Q: The target is a cadherin-like domain-containing protein from Vibrio parahaemolyticus.

Target sequence: QLLANSSDVEGEVAIDSVNYSGADGVFQDNGDGTYTFSPNENFNGEVSLDVVVVDEDGATDSTTAGITVLEVNDPPIAGATSYSVNEDEVIIFTKEQLLAQSSDVEGDVSLESVSYSGSDGILTANDDGTYSFAPNENFNGGVSLDVVVADEDGATATTNANIDVLPVNDAPVSGD

Starting minibinder: ERKVKRFRAEFTAKSPTRKIVITFEADADKKEKAKEIAEAIEEALGIGFAAQGFTFEMTSFTEEEVEED

Computed backbone of the complex, before any changes:
Amino acid sequence: QLLANSSDVEGEVAIDSVNYSGADGVFQDNGDGTYTFSPNENFNGEVSLDVVVVDEDGATDSTTAGITVLEVNDPPIAGATSYSVNEDEVIIFTKEQLLAQSSDVEGDVSLESVSYSGSDGILTANDDGTYSFAPNENFNGGVSLDVVVADEDGATATTNANIDVLPVNDAPVSGD
Amino acid sequence: ERKVKRFRAEFTAKSPTRKIVITFEADADKKEKAKEIAEAIEEALGIGFAAQGFTFEMTSFTEEEVEED
């Protein structure tokens, strides 16, 4: 007849308690089997939590969890990008292209600004988050856009998007 | 020489300004038990780190033999 003894759980282990007796952070028991550790604002270093685990039979075991706190506040690394476009054609950039040489920032690098202070074309920010550069008619040569990247704590770095506008054949003009 | 197996789990919590590495080590003869403990620790701490704006994940789980004593 019965069945209630079919609790063939696969050796479940739960946390019985976690304790912290140090002074390098705030430790809270959330009351639902989870815990919050908040390192002090300027603390970098190591702390240790005392952990008691319990299995399905109520047997307990004690262990420790070491915590190493590191601060990450390096500014982003911004690298120049390079492109080419034929004269009289428009080139379109994605945010991802403009950021492609910016690296080592924990995936939090964002595009702070793109600008152009020259007079050899028009830079437009498009509604879809891309950018367009339209060289002036019949212009060829080098153009440099100013690119500023940022991380979430406001640190910035600058670089360029360099565009080589390539010549195309013009119709000859005959003087008499 | 006496040797034991030491299991080491590593968890990483990241925010824009901080990186927190949590390590757990256990000497055990069964990998599955050590991994269950590591996963229980991950669950117990992960929600608290997520509530503070960290991402949180187990980034390694390894085994080595060490000398006892």
């Amino acid at each position: 007849q019965l069945l209630a003894n079919s609790s063939d759980v696969e050796g479940e282990v739960a946390i019985d308690s976690v304790n912290y007796s140090g002074a390098d952070g705030v430790f809270q028991d959330n009351g639902d089997g989870t815990y919050t550790f908040s390192p002090n604002e300027n603390f970098n270093g190591e702390v240790s939590l005392d952990v008691v685990v319990v299995d399905e039979d109520g047997a307990t075991d004690s262990t420790t969890a070491g915590i190493t706190v590191l601060e990450v506040n390096d500014p982003p690394i911004a690298g120049a990008t390079s492109y080419s476009v034929n004269e009289d054609e428009v080139i379109i950039f994605t945010k991802e292209q403009l950021l492609a040489q910016s690296s080592d920032v924990e995936g939090d690098v964002s595009l702070e600004s793109v600008s152009y202070s020259g007079s050899d074309g028009i830079l437009t920010a498009n509604d879809d988050g891309t950018y367009s550069f339209a060289p002036n008619e019949n212009f060829n040569g080098g153009v440099s856009l100013d690119v500023v990247v940022a991380d979430e704590d406001g640190a910035t770095a600058t670089t360029n998007a360099n565009i080589d506008v390539l010549p195309v054949n013009d119709a000859p003009v005959s003087g008499d | 020489e006496r040797k034991v197996k030491r299991f080491r789990a590593e968890f990483t919590a990241k925010s824009p300004t901080r990186k927190i590495v949590i390590t757990f080590e256990a000497d055990a003869d069964k990998k599955e038990k050590a991994k269950e403990i590591a996963e229980a620790i991950e669950e117990a701490l992960g929600i608290g780190f997520a509530a503070q704006g960290f991402t949180f994940e187990m980034t390694s789980f390894t085994e080595e033999e060490v000398e006892e004593d």

A: None of these binders has been made or assayed, so all structures and binding effects are predictions.

Q: What do the binder substitutions I20->V, K33->M, F49->T and Q52->M do in the first round?

A: Predicted affinity decreases sharply. In the starting binder, strand 2 residue I20 rests against target P39 and V69. On helix 1, K33 meets target V13, F49 grazes target F37, and Q52 hydrogen-bonds to target F37 and S38. Methionine lacks glutamine's amide, which may matter, but the variant has no reliable bound model to inspect.

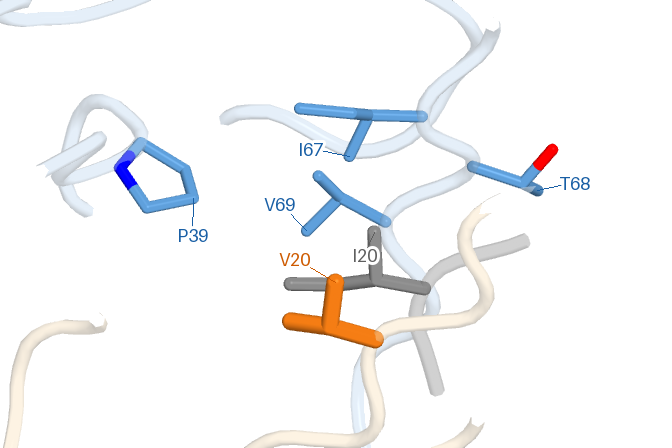
I20->V, with the old side chain gray, the new one orange, and target P39, I67, T68 and V69 blue. These views use one predicted model apiece and draw its polar contacts as dashes; the text follows the consensus of the predictions, so the two can differ.

Q: What about S15->N, T17->S, I20->L and F49->V?

A: This variant is predicted to bind far worse and cannot be placed with confidence. Of the replaced residues, only I20 has firm target contacts, making its substitution a plausible but unproven cause.

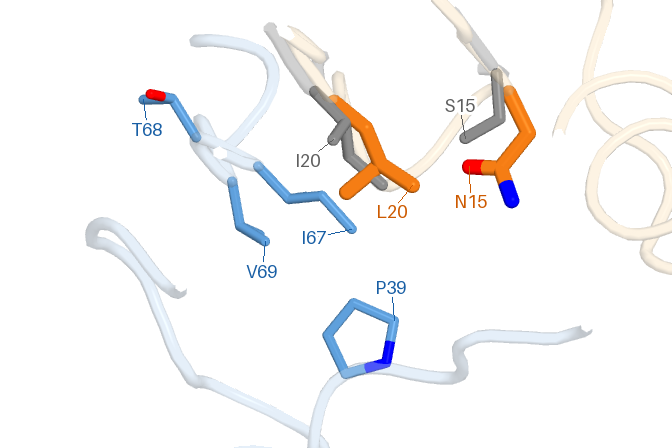
I20->L and S15->N, shown with target P39, I67 and V69.

Q: And I22->V, A40->G, A44->G and L45->Q?

A: They are predicted to weaken binding greatly, leaving no dependable docking. Originally, strand residue I22 touches target I67, helix residues A40 and A44 cover target I15, and L45 meets target L49. Glycines could loosen the helix, and every substitution removes nonpolar surface.

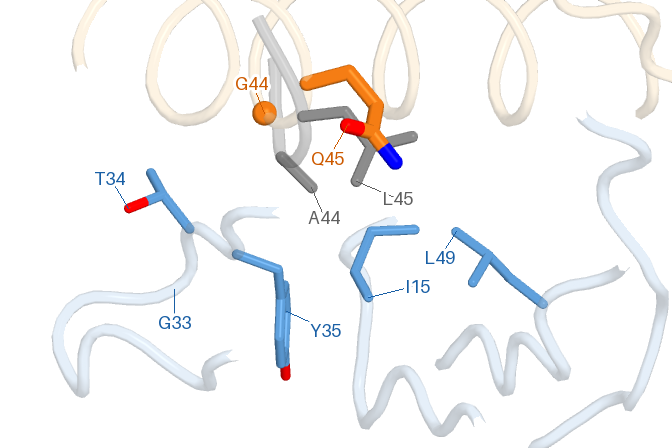
A44->G and L45->Q laid onto the earlier pose, with target I15, Y35 and L49.

Q: How do I37->A, E43->D and A44->H fare?

A: Predicted affinity decreases. In the helix, H44 keeps alanine's contacts and adds a hydrogen bond to target G33, while position 43 still skims target T34. However, A37 loses isoleucine's contact with target V53, which may outweigh the gains.

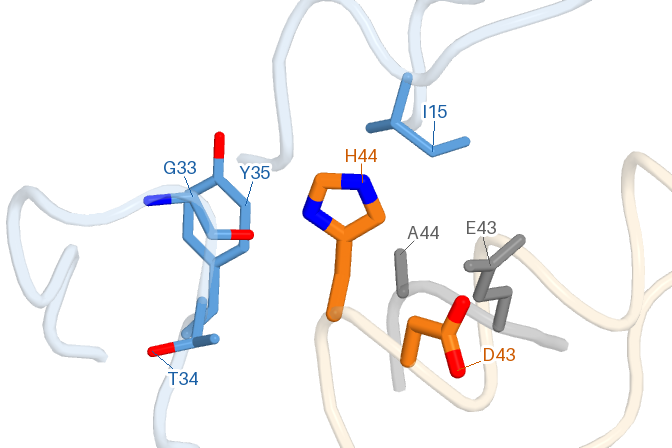
A44->H and E43->D beside target I15, G33, T34 and Y35.

Q: What happens with I20->M, V21->H, A44->L and F49->M?

A: The binder is predicted to bind worse. Its pose shifts, and positions 19 and 21 lose their backbone hydrogen bonds with target L70 and T68. M20 lets go of target V69, and L44 of target I15. Disrupted strand pairing probably hurts, though no single substitution can be blamed.

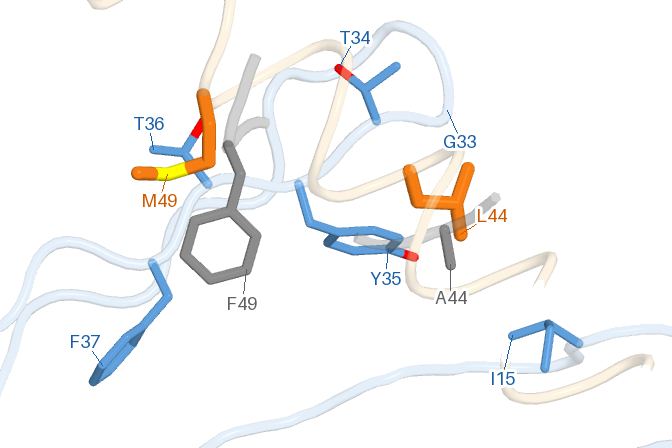
A44->L and F49->M with target I15, Y35, T36 and F37.

Q: What comes of I22->L with L45->E?

A: Predicted affinity decreases steeply, and no trustworthy complex emerges. The original residues lie against target I67 and L49, respectively. A charged glutamate beside nonpolar target L49 could be costly. The starting design remains the parent sequence.

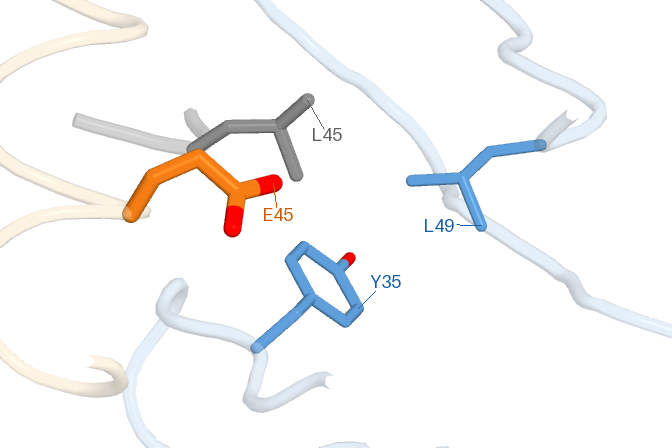
L45->E near target Y35 and L49.

Q: And a round with T17->K and I47->P?

A: Predicted affinity increases, and this becomes the parent sequence. Loop residue T17 only brushes target E71 and V72, whereas K17 forms a backbone hydrogen bond with target V72. In the helix, P47 touches target T34 just as isoleucine does. Extended strand pairing may explain the gain, but the two effects are not separated.

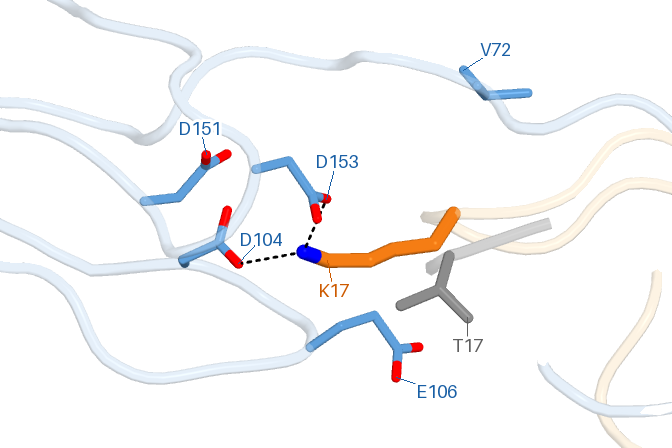
T17->K with target V72, D104 and E106.

Q: What follows from K31->R, E36->K, I37->F and I41->F?

A: These helix substitutions are predicted to strengthen binding, and all carry forward. In the parent sequence, I37 touches target V13 and I41 hardly reaches target I15. Now F37 spreads across target V13, V53, V54 and D55, while F41 settles against target I15, V51 and A65.

K36 replaces a negative charge near target E12 and contacts target E10, while R31 makes no lasting contact. Fuller hydrophobic packing and reduced repulsion could both contribute.

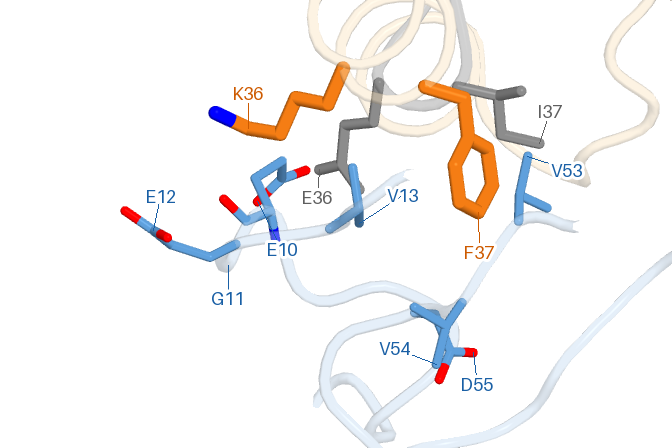
I37->F and E36->K with target E10, E12, V13, V53 and D55.

Q: How about R18->I, A40->F and G48->A?

A: The variant is predicted to bind much worse, with no convincing bound arrangement. R18, on strand 2, hydrogen-bonds to the backbone of target N40, E41 and F43, which an isoleucine side chain cannot do. Phenylalanine may also be too large where A40 fits against target A14 and I15.

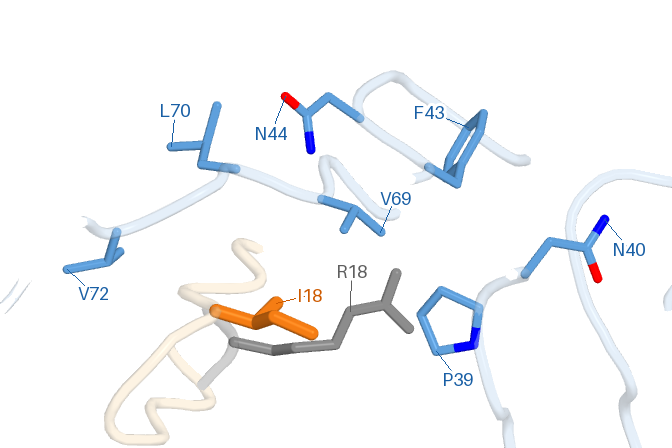
R18->I with target P39, N40, F43 and N44.

Q: What do R18->N, E25->G, D29->A and E32->I do?

A: Predicted affinity decreases greatly. The shorter N18 loses arginine's hydrogen bonds, a likely cause, and binder K33 loses its salt bridge with target D55. G25 retains the backbone bond to target T63, while positions 29 and 32 have little or no contact.

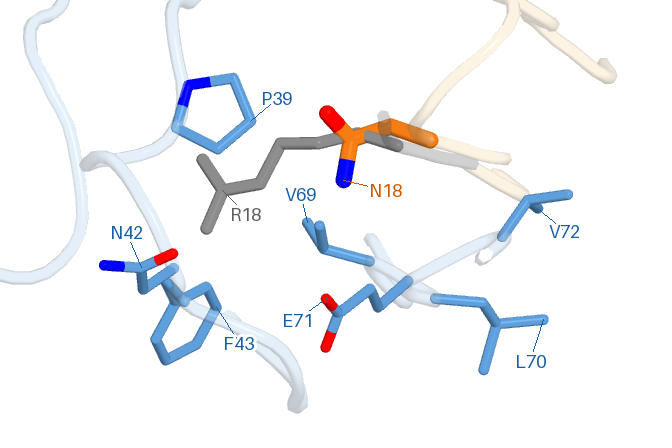
R18->N with target F43, V69, L70, E71 and V72.

Q: And E32->M together with K36->R?

A: The pair is predicted to weaken binding. Position 32 stays off the interface. R36 gives up lysine's contact with target E10 and merely grazes target E12 and V13, while binder F24 loses target V53. Keeping the positive charge is apparently not enough.

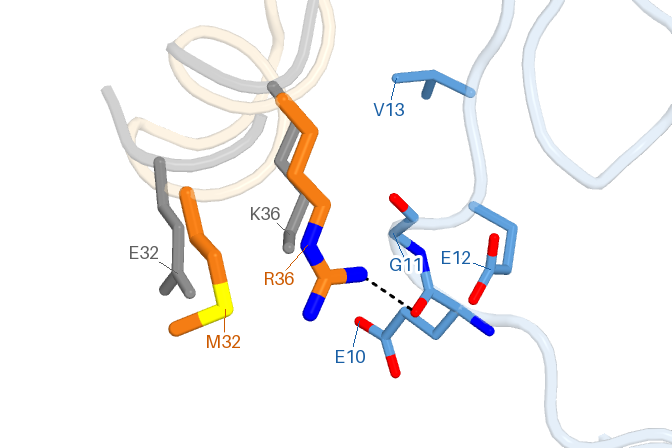
K36->R and E32->M with target E10, E12 and V13.

Q: What is the effect of P16->T, E32->R and F37->M?

A: Predicted affinity is about the same, so the parent sequence stays. M37 keeps target V13 and V53 but loses target V54 and D55, suggesting that a flexible hydrophobic chain can supply the packing that matters. Loop position 16 remains peripheral, and R32 has no stable partner.

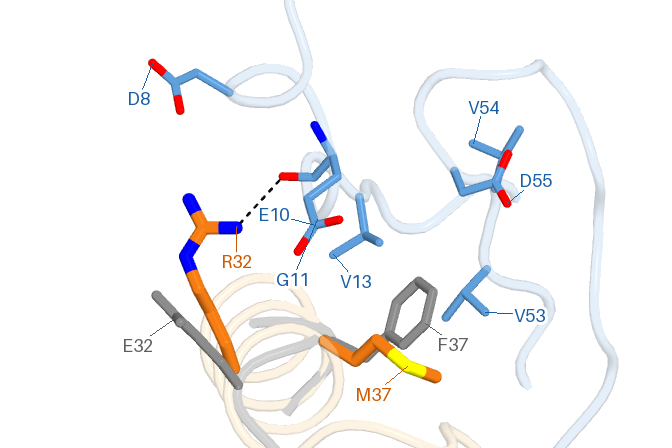
F37->M and E32->R with target V13, V53, V54 and D55.

Q: What about V21->T, I22->L and T23->S?

A: Predicted binding is essentially unchanged, and they are not kept. T21 and S23 preserve the backbone bonds with target T68 and G66, which need no particular side chain. L22 still lies against target I67. Its tolerance here points to L45->E as the likelier problem in their shared round.

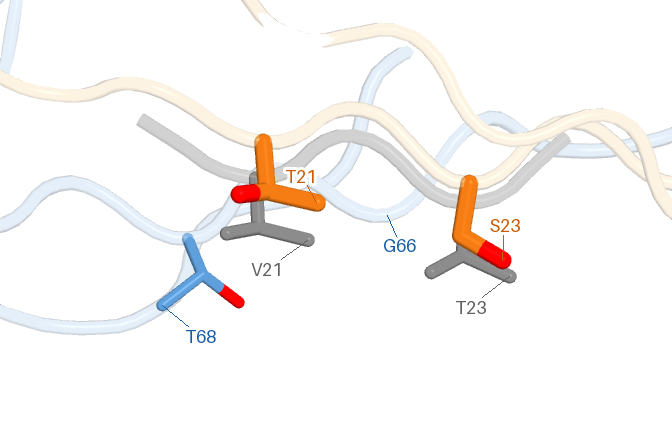
V21->T and T23->S with target G66 and T68.

Q: How does the binder respond to R18->A, E25->A, F37->V and A40->D?

A: It is predicted to bind far worse. A18 loses arginine's hydrogen bonds, and A25 the bond to target T63. V37 touches target L3 and V13 but no longer V53, while D40 puts a charge against nonpolar target A14 and I15. Any of these could contribute.

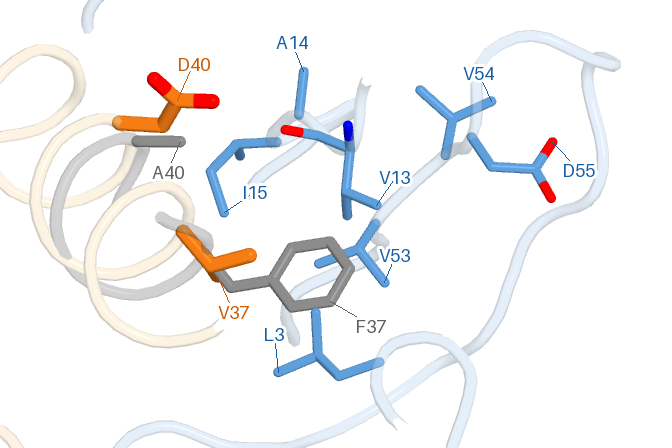
F37->V and A40->D with target L3, V13, A14, I15 and V53.

Q: And R18->T, I22->S and A44->W?

A: There is a large decrease in predicted affinity. W44 reaches further, to target V18 and F27, but binder F24 and F41 lose target V51. S22 trades packing against target I67 for a hydrogen bond to target G66, and T18 lacks arginine's bonds. The new contacts seem not to compensate.

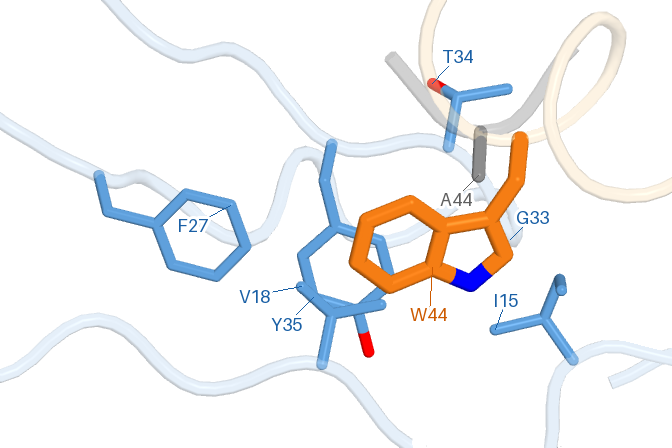
A44->W with target I15, V18, F27 and Y35.

Q: What does a round with I20->M, A26->K and K30->T give?

A: Predicted affinity increases, and all are kept. M20 retains isoleucine's contacts with target P39 and V69 and adds target F37 and I67. Further along strand 2, where A26 has no stable contact, K26 lies against target V53 and forms a salt bridge with target D61. Loop position 30 stays clear of the target.

These gains may outweigh the lost salt bridge between binder K33 and target D55. I20->M also appears in the round with the shifted pose, so its value probably depends on the accompanying substitutions.

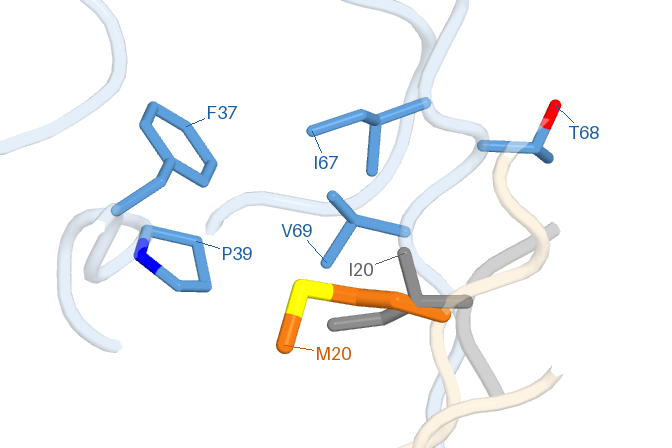
I20->M with target F37, P39, I67 and V69.

Q: Which design is best overall?

A: It combines T17->K, I20->M, A26->K, K30->T, K31->R, E36->K, I37->F, I41->F and I47->P, and is predicted to bind far better than the start, with a confidently modelled interface.

Final sequence: ERKVKRFRAEFTAKSPKRKMVITFEKDADTREKAKKFAEAFEEALGPGFAAQGFTFEMTSFTEEEVEED

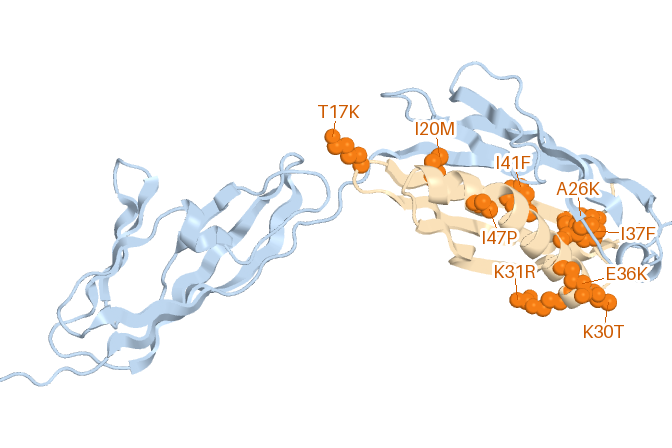
The final complex, with the target pale blue, the binder pale orange, and side chains that differ from the start as orange spheres.

Q: What does this target want from a binder?

A: The predictions favor backbone pairing of binder positions 17, 19, 21 and 23 with target V72, L70, T68 and G66. Between those, they favor arginine at 18, reaching the backbone of target F43, and hydrophobic side chains at 20 and 22, with methionine at 20 in the best design. Lysines at 26 and 33 complement acidic target D61 and E56.

On the helix, they favor large hydrophobic residues at 37 and 41 over target V13, I15, V51 and V53, alanines at 40 and 44, and leucine at 45. Binder Q52 supplies hydrogen bonds to target F37 and S38.

They argue against replacing R18, shrinking position 37 to alanine or valine, putting glycine or bulk at 40 or 44, and making 40 or 45 polar or charged. Because every round combines substitutions, these preferences for individual positions remain inferences.